# A nanobody interface with a Spirochaetales anti-sigma factor antagonist

The target was an anti-sigma factor antagonist from Spirochaetales, possibly a single domain of the full protein.

Target sequence: MELKIRKQGEIYIIDVSGDMDLYNTNQLKELFMKMLAKNIERFIINLENVSYIDSSGVGTLINIFSTVKQKNLKFYLANVHGTTKKVLELTKLMGFFPIAPSVEEALGAMQ

Its site combined helical residues, including S55, V58, I62, F65, S66, K69, L90 and T91, with the loop residues K92, L93, G95 and F96. The binder was a nanobody, numbered here sequentially along its chain.

Starting nanobody: EVQLVESGGGLVQPGGSLRLSCAASGGTLSNASVGWFRQAPGKEREFVAAIFTGGGFTAYADSVKGRFTISADNSKNTAYLQMNSLKPEDTAVYYCAKLSLSYNLDWGQGTLVTVSS

This is the structural model for those sequences.
Amino acid sequence: MELKIRKQGEIYIIDVSGDMDLYNTNQLKELFMKMLAKNIERFIINLENVSYIDSSGVGTLINIFSTVKQKNLKFYLANVHGTTKKVLELTKLMGFFPIAPSVEEALGAMQ
Amino acid sequence: EVQLVESGGGLVQPGGSLRLSCAASGGTLSNASVGWFRQAPGKEREFVAAIFTGGGFTAYADSVKGRFTISADNSKNTAYLQMNSLKPEDTAVYYCAKLSLSYNLDWGQGTLVTVSS
Repeated sequence: MELKIRKQGEIYIIDVSGDMDLYNTNQLKELFMKMLAKNIERFIINLENVSYIDSSGVGTLINIFSTVKQKNLKFYLANVHGTTKKVLELTKLMGFFPIAPSVEEALGAMQ
Repeated sequence: EVQLVESGGGLVQPGGSLRLSCAASGGTLSNASVGWFRQAPGKEREFVAAIFTGGGFTAYADSVKGRFTISADNSKNTAYLQMNSLKPEDTAVYYCAKLSLSYNLDWGQGTLVTVSS
């Protein structure tokens, strides 16, 4: 798993690349917690380059979003596709997350 | 409209066990994702576990992995959280929620779990 941070205005984009699984998904949670500690309030998680996700990866996304919701912050998943989309559809979680087709559309929804 | 009621909380010694229930009425938990969350005094509400009641998916927070087990009985329209090896840090009000259609998790009364000697 590789993680890159981009910033547009006050919105922070986390680009996730590779697999989201038991062995690596904690890296994403740790990065998110550090960003919260720096008072970041607007997040996009870009899943464009995610090739695989397991239950640990989905659990991490649930954990992150429920934390954001508890704190009344802004959040989008962007580019939910492929196996990630299949997993979220099969588990009936597509409606739980705020999802945009692209980072550009997520940025627009946060303006 | 589905209404969820949490039950099974109580006072338990460290190392003990409890089973929480999340009973649904006015709708079904079948073929849905259901989550357990908790809020300790003075802390923010946190994710504990989730299940897809159609099977094949469970997820846990790191702090409870290996100790807690989420399950569902679709014939009883109920989800369960089996909590083993309880620690004082598990003391919280526990809430369940259906995760399928809302950014707004409307929290009920919850069920209090107190882990103390």

All structures and effects on binding described here were inferred by computation, and none was observed experimentally. Each design was made from, and compared with, the best one so far, termed the template.

## CDR1 and CDR3

The first design combined S33F in CDR1 with L101G in CDR3 and was predicted to impair binding severely. In the template, binder S33 hydrogen-bonded to the backbone of target T91 and rested against target L93, while binder L101 only grazed target G95. No reliable complex emerged, so neither replacement could be blamed individually.

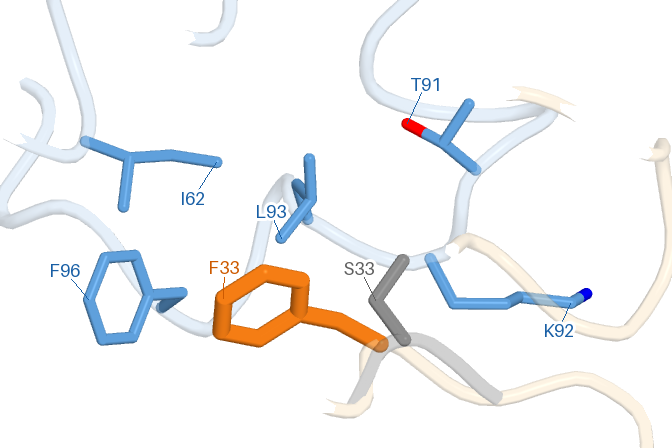
S33F overlaid on the template pose near target T91, L93 and F96, with the old side chain gray, the new one orange and target residues blue. These views use one predicted model apiece and draw its polar contacts as dashes; a bond that most other predictions lack is treated as absent in the text.

A large predicted loss also followed S33W with L101E. These replacements put a bulky indole in place of the hydrogen-bonding serine and a charge beside target G95, and the binder's placement became uncertain.

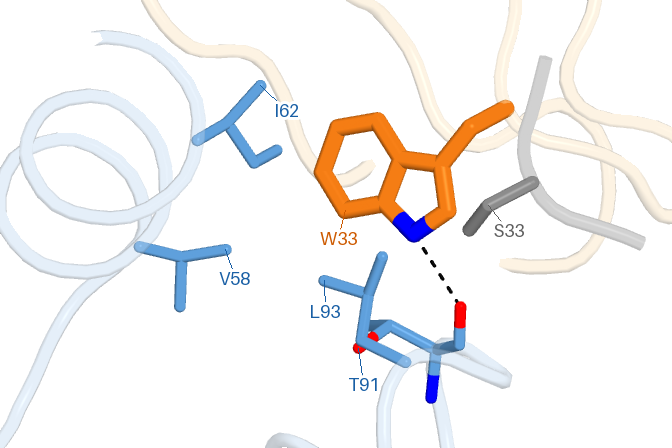
S33W with target V58, I62, T91 and L93.

Within CDR3, L99Q and Y103G together were predicted to weaken binding greatly. Binder L99 had packed against target I62, L93 and F96. Binder Y103 had lain against target F65, F96 and P98, with a backbone hydrogen bond to K69. Removing so much nonpolar surface may explain why no dependable pose was found.

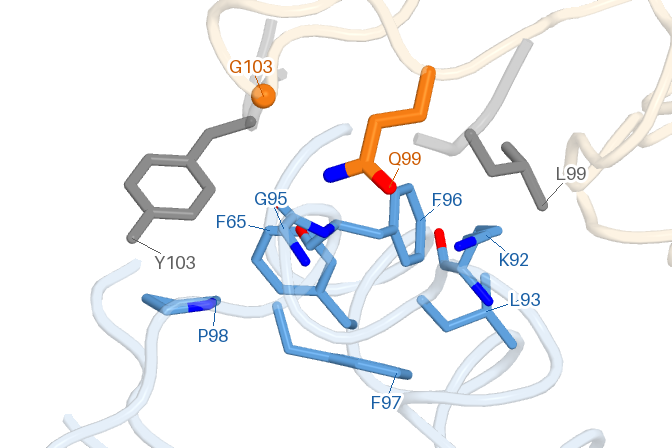
L99Q and Y103G overlaid on the template pose near target F65, L93, F96 and P98.

## CDR3 and the surface around target F96

Y103N alone left predicted binding essentially unchanged, and the template was retained. Of the tyrosine's partners, asparagine kept only target F65, and binder F52 also lost touch with target L90. The aromatic ring therefore appeared dispensable in this background.

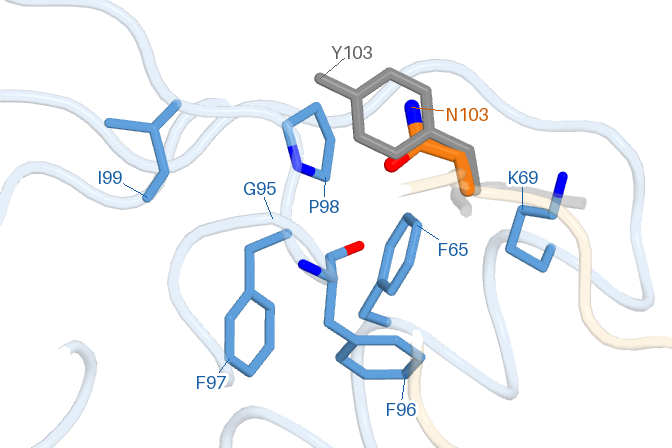
Y103N with target F65, K69, F96 and P98.

The replacement L105W was predicted to impair binding sharply. The leucine had packed against target F96, whereas tryptophan gave no trustworthy pose, perhaps because its rigid double ring could not be accommodated.

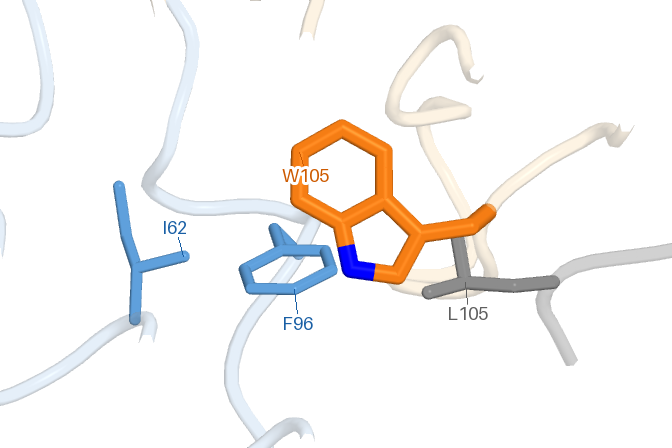
L105W overlaid on the template pose beside target I62 and F96.

Introducing S100Y and N104Y lowered predicted binding. Both original residues were peripheral, S100 brushing target K92, G95 and F96, and N104 brushing target K69. Y100 still only skimmed G95 and F96, and Y104 found no stable partner. Binder L101 gained a backbone hydrogen bond to target G95, but the rings themselves added little packing.

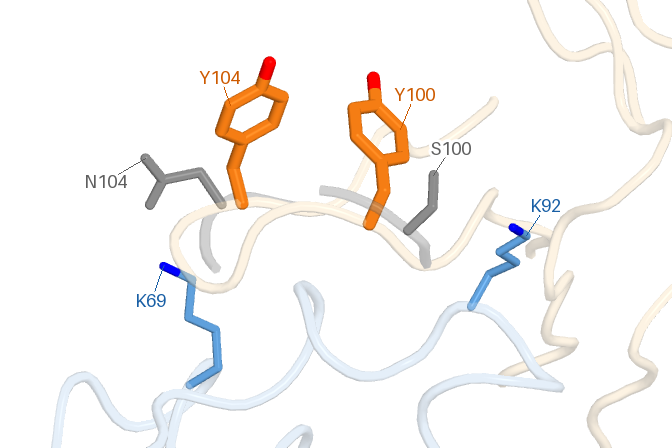
S100Y and N104Y with target K69 and K92.

For S33L with S102Y, the prediction was a severe impairment. Leucine removed the hydroxyl near target T91, and tyrosine enlarged a residue that had only skirted target G95 and F96. Without a credible complex, their effects could not be separated.

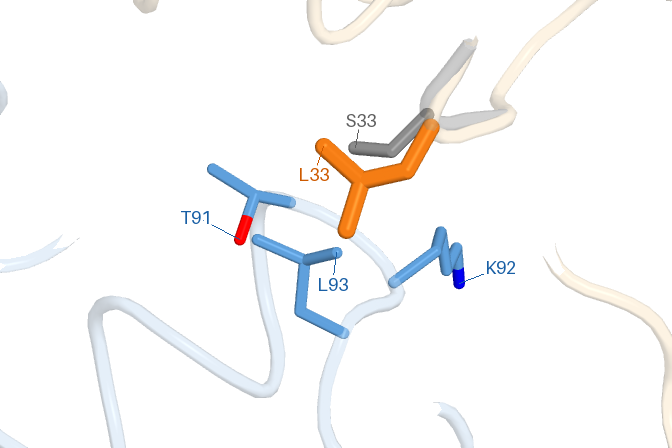
S33L overlaid on the template pose near target T91, K92 and L93.

The design carrying L101S and L105F was predicted to improve binding and became the template. Where L105 had packed on target F96 alone, phenylalanine also reached F65, S66 and K69. S101 remained in light contact with target G95 and now grazed F96. Broader packing at 105 or a small polar residue at the loop's edge could each have helped.

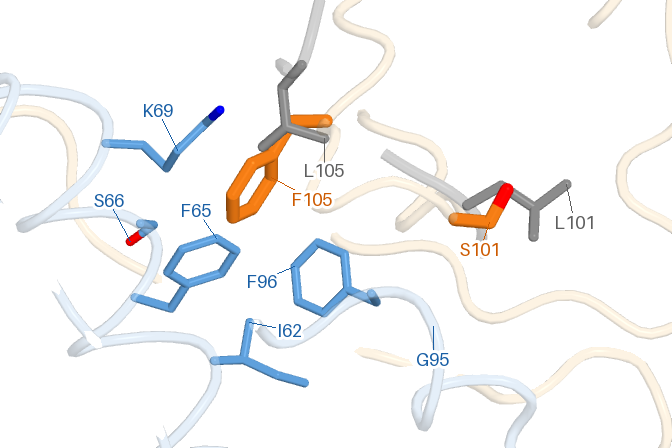
L105F and L101S with target F65, S66, K69, G95 and F96.

F105K improved predicted binding further, and the template now carried S101 and K105. The lysine gave up the phenylalanine's packing and made no persistent target contact. Elsewhere, the backbone hydrogen bond to target G95 passed from binder S102 to S101. Binder F57 gained target I62 and binder Y103 packed on target K69, while binder F47 lost target G59. The benefit thus seemed indirect, possibly because a flexible, water-compatible side chain let CDR3 settle differently.

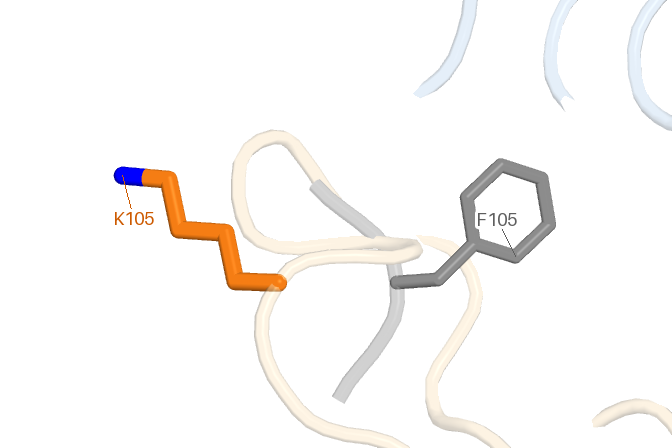
F105K with the old binder overlaid on the new pose, and no target residue near enough to be drawn.

On this template, Y103G was predicted to impair binding heavily. The tyrosine had packed against target K69 and F96, but glycine scarcely reached K69. The S101 bond to target G95 disappeared, as did the packing of binder F57 on target I62 and binder N104 on target K69. Since asparagine had been tolerated earlier, albeit in another background, the loop may have needed some side chain here to hold its shape.

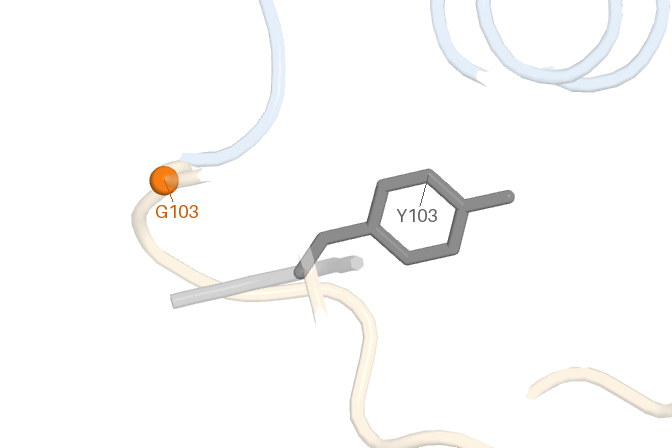
Y103G with the old binder overlaid on the new pose, and no target residue near enough to be drawn.

## The patch around target I62, T91 and L93

Pairing S33F with S101G brought a large predicted loss. The design altered the residues hydrogen-bonded to target T91 and G95, and its pose was unresolved. Glycine could still have formed the backbone bond to G95 in principle, but may have loosened the loop, while phenylalanine added bulk beside T91.

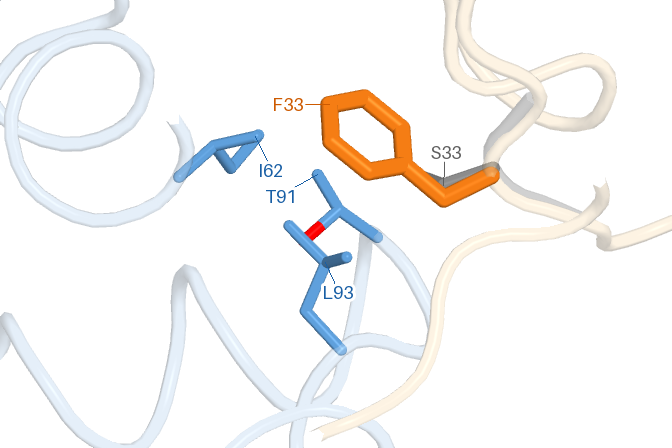
S33F overlaid on the template pose near target I62, T91 and L93.

In CDR2, F52G with F57L was predicted to impair binding substantially. F52 had covered target L90, T91 and K92, and F57 had covered target S55, V58, I62 and T91. Glycine made only glancing contact, and leucine lay against L90 and T91 as the pose shifted. Binder F37, F47 and A59 found new contacts, but binder E44 lost its packing on target Q70 and K71, and binder N104 lost target K69. One or both rings probably helped to fix the binder's orientation.

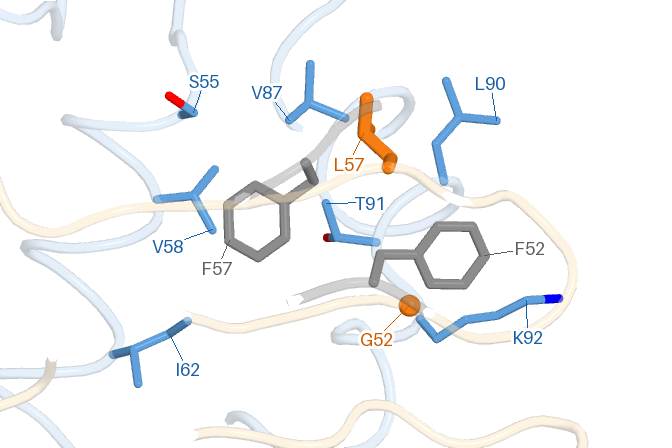
F52G and F57L with target S55, V58, I62, L90, T91 and K92.

The replacement L99I strongly impaired predicted binding. Isoleucine kept target L93 and F96 but no longer reached I62, which binder F57 also lost. Binder N104 left target K69, and new contacts from binder F47 to target G59 and binder K65 to target S56 did not compensate. Because the two isomers branch at different carbons, the result suggested that shape mattered here as well as hydrophobicity.

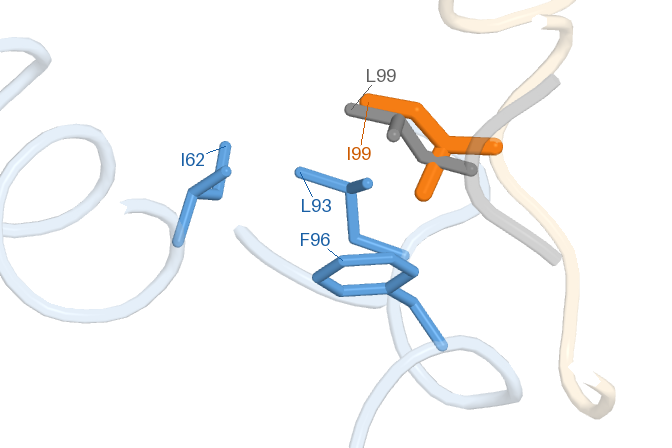
L99I with target I62, L93 and F96.

Made alone, S33W was predicted to weaken binding severely. Tryptophan preserved the hydrogen bond to the target T91 backbone and the L93 contact, and extended to V58 and I62. Binder F57 also reached target V87. However, binder F52 lost target L90, and binder E44 lost its packing on target Q70 and K71. The indole may have gained local contacts by unseating the wider interface.

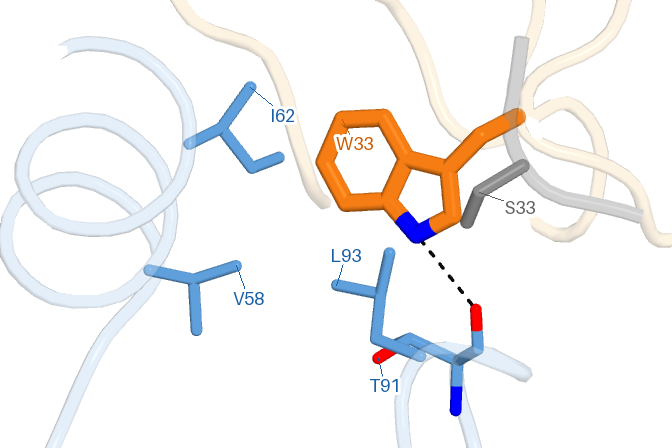
S33W alongside target V58, I62, T91 and L93.

A steep predicted decline accompanied S33L with A59N. Binder A59 had only brushed target S55 and G59, and the design enlarged both it and the serine beside target T91. No reliable pose remained to show which was responsible.

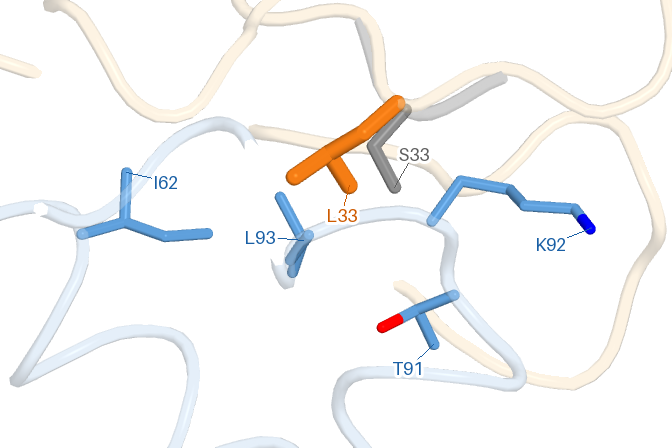
S33L overlaid on the template pose near target I62, T91, K92 and L93.

F52I by itself was predicted to impair binding greatly and yielded no convincing complex. A branched aliphatic side chain apparently could not stand in for the flat ring lying across target L90, T91 and K92.

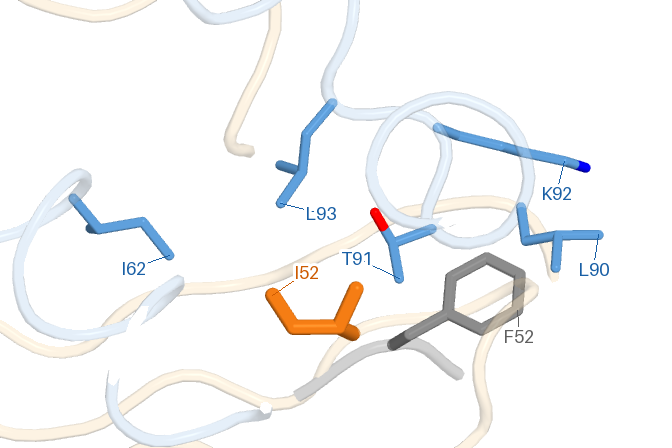
F52I with target L90, T91, K92 and L93.

## Polar contacts at target K69, G95 and T91

Together, S101T and N104R reduced predicted binding. Threonine kept the backbone hydrogen bond to target G95 and added packing there. Arginine packed on target K69, as asparagine had, but brought a positive charge close to that lysine. Repulsion was a plausible cause, although the replacements were not separated.

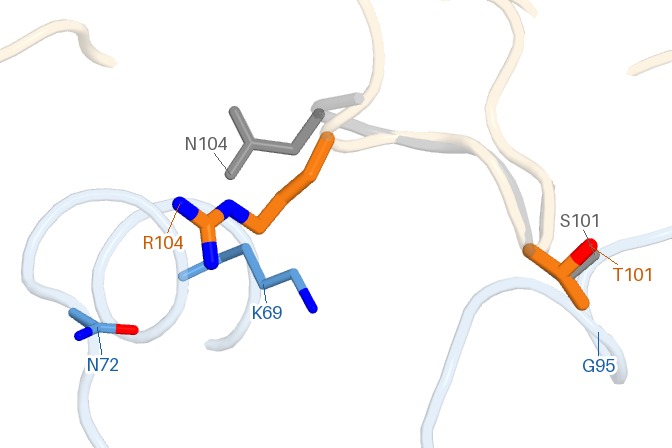
S101T and N104R with target K69, N72 and G95.

With S33D, predicted binding fell sharply and the pose became uncertain. Aspartate is small, but unlike serine it cannot normally donate a hydrogen bond to a backbone carbonyl, and its charge would be costly to bury beside target T91 and L93.

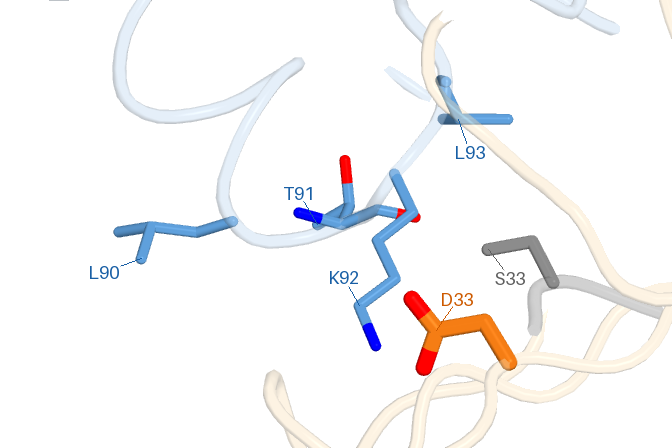
S33D with target L90, T91, K92 and L93.

S33E was likewise predicted to impair binding severely, with no dependable pose. Glutamate presumably added excess length to the same unsuitable charge beside target T91 and L93.

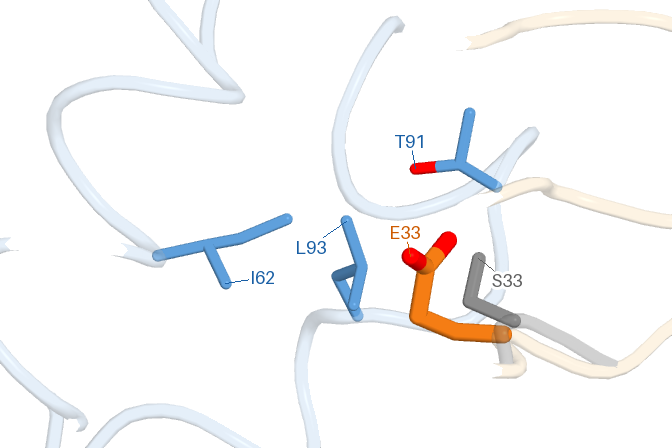
S33E overlaid on the template pose near target I62, T91 and L93.

## The interface as a whole

The best design was the template produced by F105K, which differed from the start by L101S and L105K. Its predicted binding was far better than that of the starting nanobody, and its interface was modelled with confidence.

Final nanobody: EVQLVESGGGLVQPGGSLRLSCAASGGTLSNASVGWFRQAPGKEREFVAAIFTGGGFTAYADSVKGRFTISADNSKNTAYLQMNSLKPEDTAVYYCAKLSSSYNKDWGQGTLVTVSS

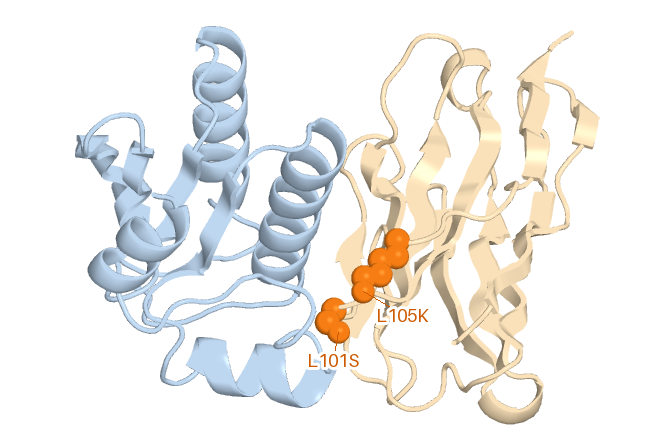
The final complex, with the target pale blue, the binder pale orange and the side chains that differ from the start shown as orange spheres.

The predictions favored a closely fitted nonpolar centre: leucine at binder position 99 against target I62, L93 and F96, and phenylalanines at 52 and 57 over target L90 to K92 and the V58 and I62 helix. The evidence for F57 came only from a paired replacement. Position 33 called for a small, neutral hydrogen-bond donor beside target T91, and every design that replaced its serine fared much worse.

In CDR3, the favored arrangement had S101 bonded through its backbone to target G95, a side chain at 103, neutral N104 beside target K69, and lysine at 105 without steady target contact. The binder's framework completed the modelled interface, although its residues were never varied. F37 and F47 packed on target S66, I62 and N63, R45 met target Q70, E44 formed a salt bridge with target K71, and D62 hydrogen-bonded to target N26.

The predictions argued against bulk or negative charge at binder position 33, isoleucine at 52 or 99, glycine at 103, tryptophan at 105 and, more tentatively, positive charge near target K69. Overall, they favored replacements that left the whole binder well seated over those that merely added local contacts.